Design review of an antibody Fv against a DUF2218 domain-containing protein from Gammaproteobacteria

Target sequence: MKTLKAHVSTPHGERYIARLCRHFSHKIPATWEGTRGEIHFDMGTCKLEANETALLLRAEAENGENVQTVADVTGSHLERFAAGGREGEKLTVAWAP

Starting design, with VH and VL each numbered sequentially: VH: DVQLQESGPSLVKPSQTLSLTCSVTGDSIAKGYWSWIRKFPGNRLEYMGYVDEYGGSVYNPSLKSRISITRDTSKNQYYLDLNSVTTEDTATYYCANYDLIYWGQGTLVTVSA VL: DIVLTQSPATLSVTPGNSVSLSCRASQSVSDYLHWYQQKSHESPRLLIKYADTLVSGIPSRFSGSGSGTDFTLSINSVETEDFGMYFCQQDYNFPFTFGGGTKLEIK

The predicted pose of the binder on its target:
């Protein structure tokens, strides 16, 4: 099991969790409630949690290639949704083990 | 500056496959989601589906068994194939980005014997 | 699917007067409701995003309001270039859907 984590400073984490999970639920299992969410990609899982100042992301997969893919897909969607959404927020998602 | 342009036949016979191409300039299609929308006579708009940044596609359930949206990043083009068309598929077809900000000019496709 | 019902179907107005166009969703779409203008032989043009946010380059006489299920597009002092079709669109749930449109025409 390989893991990558990201800490994203934002007061809008709960909205982003809902937006991300609702988006992916078109084609893959995704669930969310309040300040928590999970997205179950074919190659791994991303878990999301928000507090008042941050959005916390955890990508998990069997191997390094898969965990990097989960991280990349989740991160790029978050950055796009934040920049193009109501918030107009430029986020940079940096992943670390 | 992103520009989209539809191309393909304007007349298709019933039971055939309607095939359209969207050519994109000003940005790479590899970095985004790309949509097809159609407008029926009478001004009803229908979102048909999209292709994602990894080449996967999501389709409106009303079209699921008949629709295919694919892409070719080397040509910066993406495609619509709609199988087994009927006269009810007569519409103006648009390509657009996922957020529906950049639209092509639209191409009228008539399905008629 | 989320059904968006626009009313009225046709709205006749004298230039200079103000109008409001209604869009009602069959279930909550939060603020994921967008407004488009489409003139004859043109592609749709985005006017308002997220219920109330005016798109850069769109005249300030356009405004939007609402949340949940009831949304309004307002045009203050209609100009002759404003005549055409207006559509609401939701991207809250897939499939994304459009309203049936309101035709704005000269009285």
């Amino acid at each position: 099991m390989k893991t990558l984590k990201a800490h994203v400073s934002t007061p809008h984490g709960e909205r982003y969790i809902a937006r991300l999970c609702r988006h992916f639920s078109h084609k893959i299992p995704a669930t969310w409630e309040g300040t928590r969410g999970e997205i179950h990609f074919d190659m791994g899982t991303c878990k999301l949690e928000a507090n008042e100042t941050a959005l916390l992301l955890r990508a998990e997969a069997e191997n390094g290639e898969n965990v990097q893919t989960v991280a990349d897909v989740t991160g790029s969607h978050l950055e796009r949704f934040a920049a193009g959404g109501r918030e107009g927020e430029k986020l940079t998602v940096a992943w670390a083990p | 500056d992103v520009q989209l342009q539809e191309s393909g036949p304007s007349l298709v016979k019933p039971s055939q496959t309607l095939s359209l191409t969207c050519s994109v300039t000003g940005d790479s299609i590899a970095k985004g989601y790309w949509s097809w929308i159609r407008k029926f006579p009478g001004n009803r708009l229908e979102y048909m589906g999209y292709v994602d940044e990894y080449g996967g596609s999501v389709y409106n359930p009303s079209l699921k068994s008949r629709i295919s949206i694919t892409r070719d990043t080397s040509k910066n083009q993406y495609y619509l194939d709609l199988n087994s068309v009927t006269t009810e598929d007569t519409a103006t077809y648009y390509c657009a980005n996922y957020d529906l900000i950049y639209w092509g000019q639209g191409t009228l496709v008539t399905v008629s014997a | 699917d989320i059904v968006l019902t626009q009313s009225p179907a046709t709205l006749s107005v004298t230039p200079g007067n103000s109008v409001s166009l209604s869009c009602r969703a069959s279930q909550s779409v939060s603020d994921y409701l967008h407004w488009y203008q489409q003139k004859s032989h043109e592609s749709p043009r985005l006017l308002i995003k997220y219920a109330d946010t005016l798109v850069s380059g769109i005249p300030s006489r356009f405004s939007g309001s609402g949340s949940g299920t009831d949304f309004t597009l307002s045009i203050n002092s209609v100009e002759t270039e404003d005549f055409g079709m207006y559509f609401c669109q939701q991207d809250y749930n897939f499939p994304f859907t459009f309203g049936g449109g309101t035709k704005l025409e000269i009285k």

Every structure here is a computed model, and every binding outcome is a prediction drawn from those models.

In the event of VL Y50A + D52R + Y92H + N93D, predicted affinity falls far below that of the starting design, our working design. No reliable pose emerges. Originally, VL Tyr50 hydrogen-bonds to target Arg19 and packs against the Gly85–Arg86 loop, VL Asp52 forms a salt bridge with Arg86, and VL Tyr92 holds target Arg22. Removing a ring and putting positive charge beside arginine are both plausible costs.

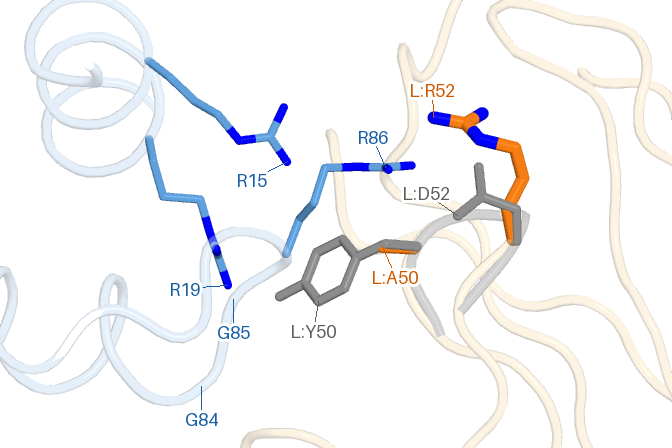
VL Y50A and D52R, overlaid on the earlier pose near target Arg19 and Arg86, with old side chains gray, new ones orange and target residues blue. These views use one predicted model apiece and draw its polar contacts as dashes; some don't hold up in repeat predictions, and the text doesn't count them.

Under VH Y98D + VL F94Y, predicted affinity goes down sharply, and the model cannot place the binder with confidence. VH Tyr98 in CDR-H3 both packs and hydrogen-bonds with target His23, while VL Phe94 rests on target His26. Aspartate probably lacks the reach and surface to replace tyrosine.

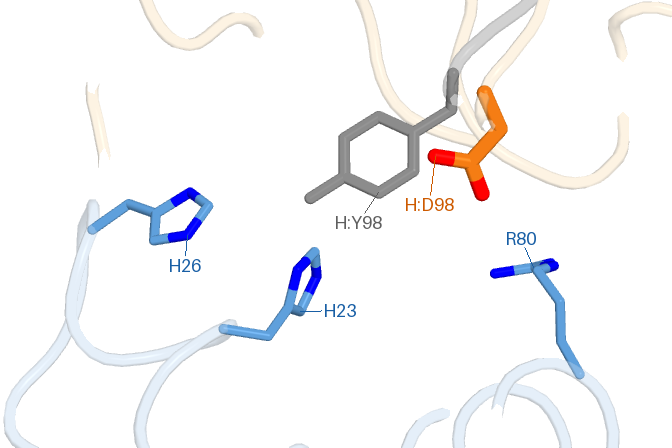
VH Y98D, overlaid on the earlier pose near target His23, His26 and Arg80.

The substitution set VH E53M + VL F94T is predicted to underperform the working design. VH Glu53 in CDR-H2 hydrogen-bonds to target Ser76 and pairs with Arg80, whereas methionine only packs against target His77. VL Thr94 still meets target His26, but VH Tyr50 loses its hydrogen bond there. The missing polar contacts may explain the decline.

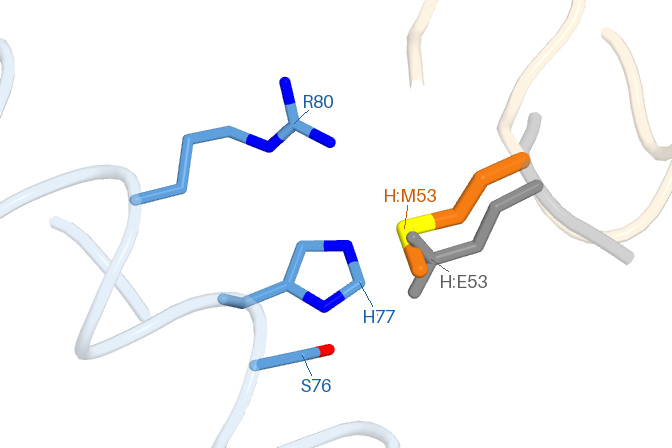
VH E53M beside target Ser76, His77 and Arg80.

The VH E53Q + Y98L + VL Y32L variant's modelled binding falls far short of the working design's, with no dependable pose. Glutamine removes the charge facing target Arg80. The leucines replace rings that lie against target His23 (VH Tyr98) and target Arg15 and Arg19 (VL Tyr32), and likely suit those flat groups less well.

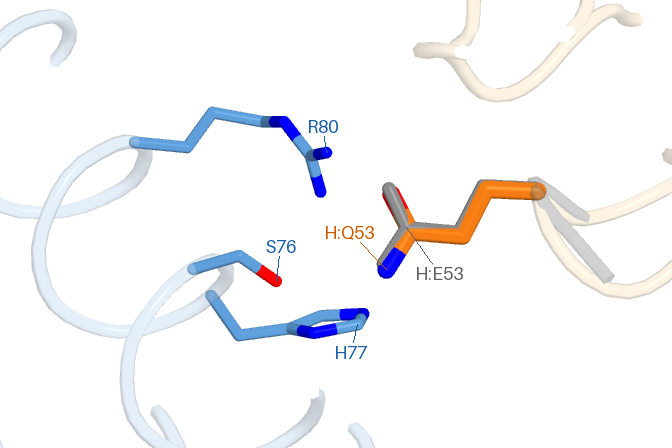
VH E53Q, overlaid on the earlier pose near target Ser76, His77 and Arg80.

The short version for VH D52L + V58L: likely worse binding. VH Leu52 packs against target Lys27 where aspartate made a salt bridge, and VH position 58 shifts its contact from Lys27 to target His26, which VH Tyr50 releases. New hydrogen bonds elsewhere apparently do not compensate.

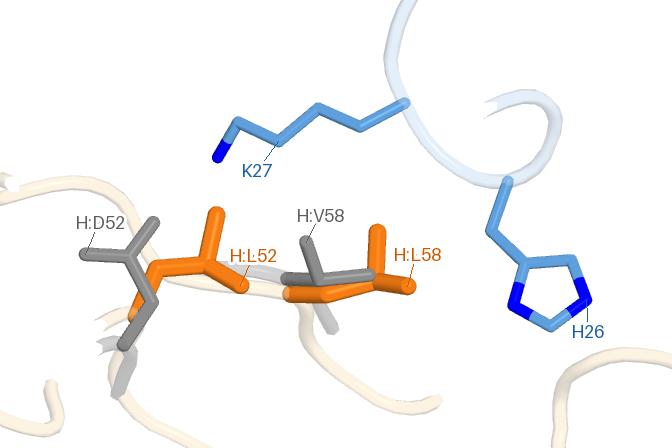
VH D52L and V58L beside target His26 and Lys27.

The predicted outcome for VH Y54L + V58Y + VL D52S + F96L, compared with the working design, is a wash. The pose shifts, and VH Tyr58 spans target His23, His26 and Lys27, where valine reached only Lys27. That broader packing may offset the lost salt bridges to target Lys27 and Arg86 and the lost VH Tyr98 contact with His23. The working design stays.

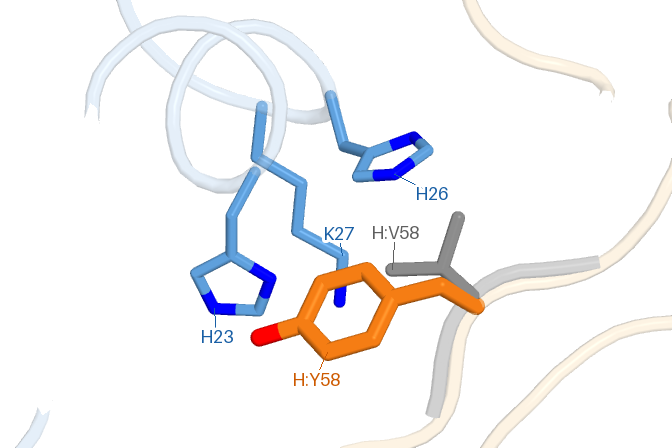
VH V58Y near target His23, His26 and Lys27, with the old binder overlaid on the new pose.

In the event of VH Y33P + E53Q, affinity will probably decrease steeply. The complex has no trustworthy pose. VH Tyr33 in CDR-H1 packs and hydrogen-bonds with target His23 and His77. Proline cannot supply those side-chain bonds and may distort the loop, while glutamine again removes the charge facing target Arg80.

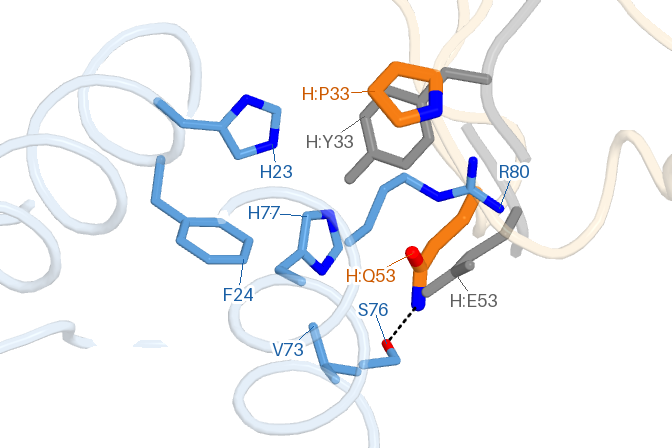
VH Y33P and E53Q near target His23, Ser76, His77 and Arg80.

Under VH V58E + VL D31T + Y50G, computed affinity goes down. The binder docks differently, with VH Glu58 paired to target Arg22. VL position 31 gives up salt bridges to target Arg15 and Arg86, and VL Gly50 keeps none of tyrosine's contacts, suggesting that the original residues help fix the orientation.

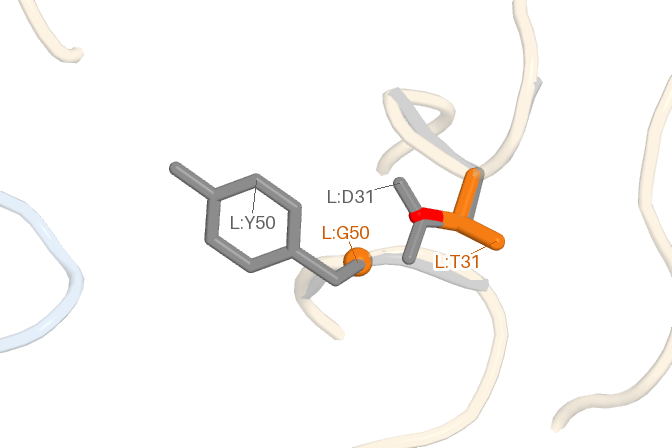
VL Y50G and D31T, with the old binder overlaid on the new pose and no target residue close enough to draw.

The set VH Y33T + Y50T + VL F96Q is expected to underperform the working design. VH Thr33 only grazes target His77 and Arg80, and VH Thr50 loses tyrosine's hold on target His26. VL position 96 had little contact to lose. Threonine seems too short to reach the histidines well.

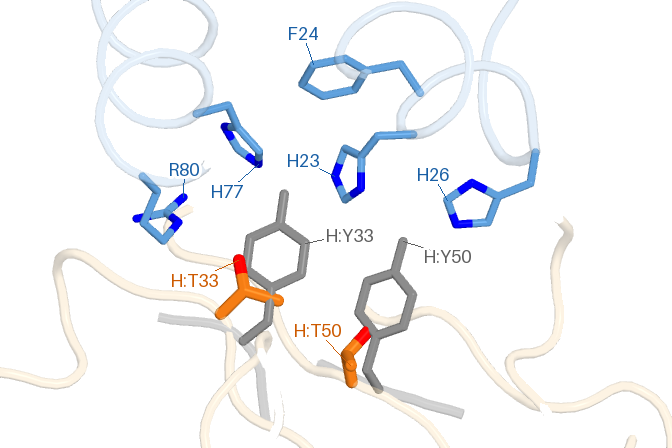
VH Y33T and Y50T near target His23, His26 and His77.

The VH E53D + Y54D + Y98D + VL Y92L variant's predicted binding trails the working design's by a wide margin, and its placement is uncertain. It shortens the acid facing target Arg80 and removes tyrosines from target Val73, His23 and Arg22. Even on this basic surface, added negative charge appears not to replace aromatic packing.

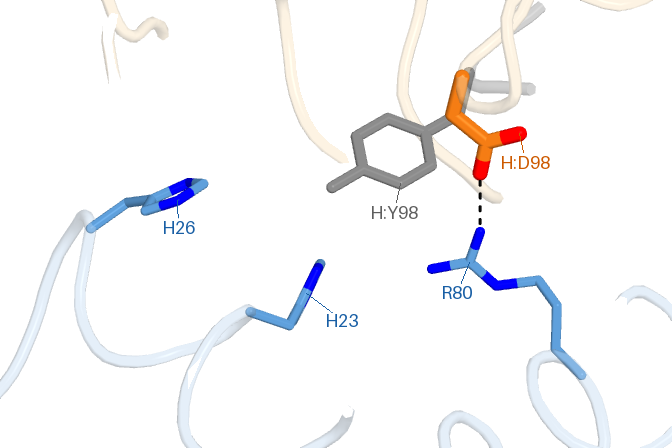
VH Y98D near target His23, His26 and Arg80.

The short version for VH Y33M + VL F96N: likely better binding. VH Met33 packs against target His23 without tyrosine's hydrogen bonds, and VL Asn96 makes no steady contact. The VH Lys31 backbone gains a hydrogen bond to target Arg80, while VL Tyr50 loses one to target Arg19. These contacts do not clearly explain the gain. This variant becomes the working design.

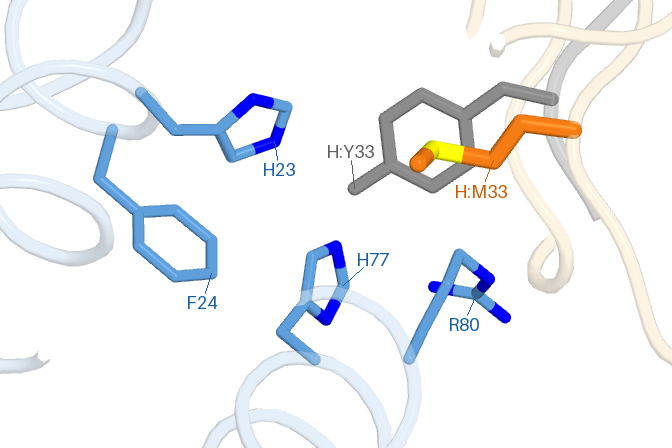
VH Y33M beside target His23, His77 and Arg80.

The computed outcome for VH M33D + Y54T + VL D52G is a wash. VH Asp33 hydrogen-bonds to target His23 and His77, but VH Thr54 only brushes target Val73, and VL Gly52 forfeits the salt bridge to target Arg86. Gains and losses may cancel, and none of these mutations is kept.

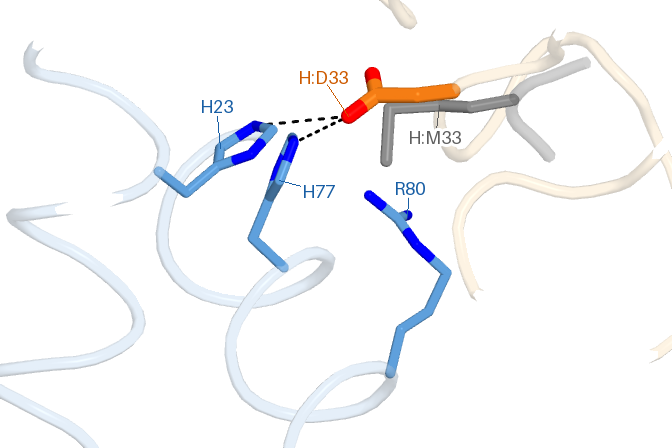
VH M33D beside target His23, His77 and Arg80.

In the event of VH Y54F + G56S + S57T + VL T53V, affinity will probably increase. VH Phe54 lies across target Asp72, Val73, Ser76 and His77, where tyrosine met only Val73, and VL Val53 now packs against target Arg86. VH Ser56 and Thr57 lightly touch target Lys27, which loses its salt bridge to VH Asp52. Dropping the hydroxyl may let the ring seat more fully, though no variant isolates that change. All four mutations enter the working design.

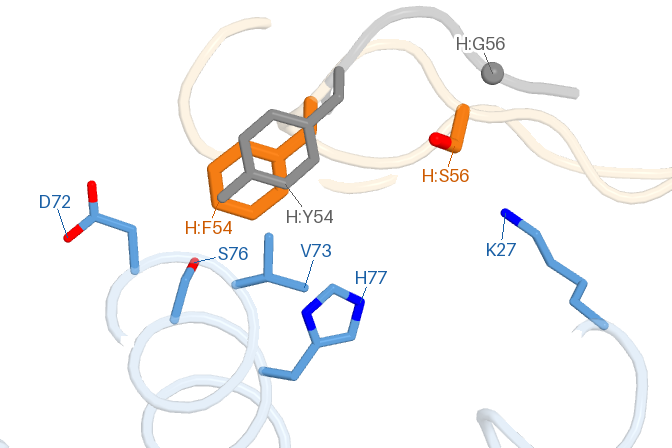
VH Y54F and G56S beside target Lys27, Asp72, Val73, Ser76 and His77.

Under VH G32N + VL N93D + N96F, predicted affinity goes up. VL Asp93 in CDR-L3 hydrogen-bonds to target His26, where asparagine only skimmed target Arg22. VH Asn32 remains peripheral, and the restored VL Phe96 has no steady target contact. VH Tyr98 also gains packing with target Phe81, and VL Tyr50 bonds to the target's Gly84 backbone, so the benefit may be shared. These mutations are carried forward.

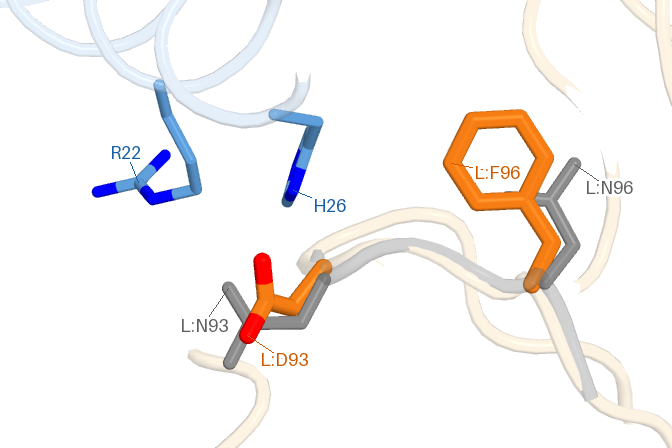
VL N93D and N96F near target Arg22 and His26.

The set VH E53I + VL D52F + Y92F is predicted to underperform the working design badly. VH Ile53 packs against target Ser76 but cannot hydrogen-bond through its side chain. VL Phe52 loses the salt bridge to target Arg86, and VL Phe92 keeps only packing and a backbone bond with target Arg22. VL Tyr50 also drops its bonds to target Arg19 and Gly84. Hydrophobic contact seems a poor substitute for this polar network.

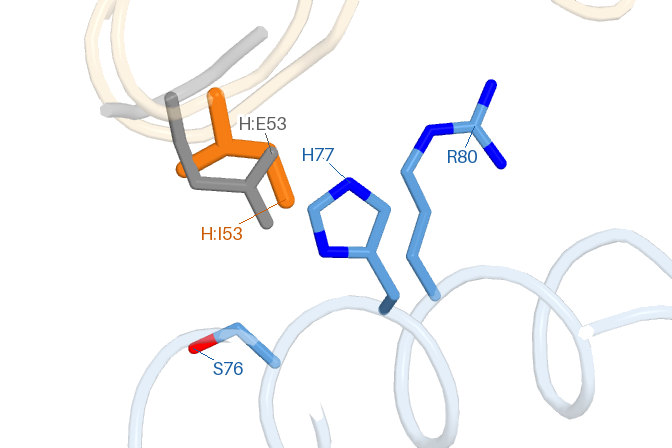
VH E53I beside target Ser76, His77 and Arg80.

The VH N32D + F54Y + VL K49D variant's predicted binding lies far below the working design's, with no convincing pose. VH Asn32 and the framework residue VL Lys49 only graze target Arg80 and Gly85, respectively. The restored hydroxyl might unseat VH Phe54 from the helix around target Val73, but earlier designs dock with tyrosine there, so the new acids may contribute.

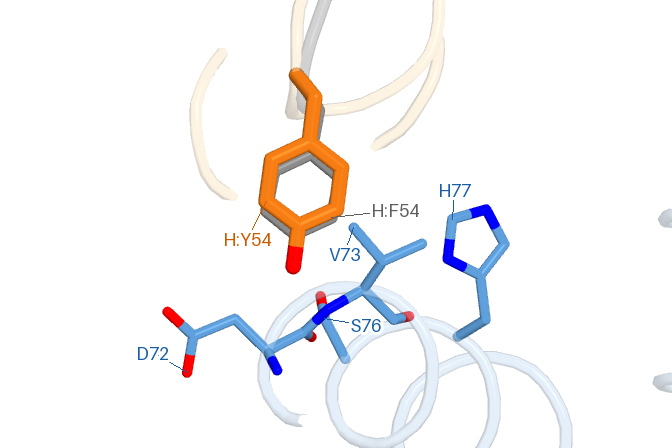
VH F54Y, overlaid on the earlier pose near target Asp72, Val73, Ser76 and His77.

The best design carries VH G32N + Y33M + Y54F + G56S + S57T and VL T53V + N93D. It has a confidently modelled interface and is predicted to bind far better than the start.

Final sequence: VH: DVQLQESGPSLVKPSQTLSLTCSVTGDSIAKNMWSWIRKFPGNRLEYMGYVDEFGSTVYNPSLKSRISITRDTSKNQYYLDLNSVTTEDTATYYCANYDLIYWGQGTLVTVSA VL: DIVLTQSPATLSVTPGNSVSLSCRASQSVSDYLHWYQQKSHESPRLLIKYADVLVSGIPSRFSGSGSGTDFTLSINSVETEDFGMYFCQQDYDFPFTFGGGTKLEIK

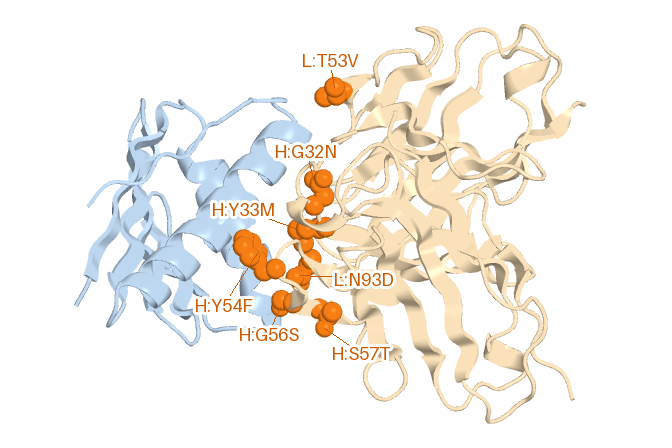
The whole final complex, with the target pale blue, the binder pale orange and side chains that differ from the start as orange spheres.

The predictions favor aromatic rings supported by well-placed acids, although mutations always came in groups and individual roles are inferred. On the target's arginines, they favor VL Tyr32 against Arg15 and Arg19, VL Tyr50 against Arg19 and the Gly85–Arg86 loop, and VL Tyr92 against Arg22. VL Asp31, Asp52 and Asp91 supply salt bridges, and VL Val53 adds packing. VL Asp52 can become serine or glycine in variants that break even.

Around the target's histidines, the predictions favor VH Tyr50 and Tyr98 at His23, and VL Phe94 and Asp93 at His26. Along the helix bearing target Val73 and Ser76, they favor phenylalanine at VH 54 and glutamate at VH 53, where every replacement belongs to a variant with weaker predicted binding. Small polar residues at VH 56 and 57 suit target Lys27. VH 33 accommodates methionine, which finally rests on target Arg80, as well as tyrosine or aspartate.

The predictions argue against shrinking the interface tyrosines at position 50 of either chain, replacing VL Tyr92, putting proline at VH 33, facing target Arg86 with another arginine, or trading several polar contacts for hydrophobic ones at once.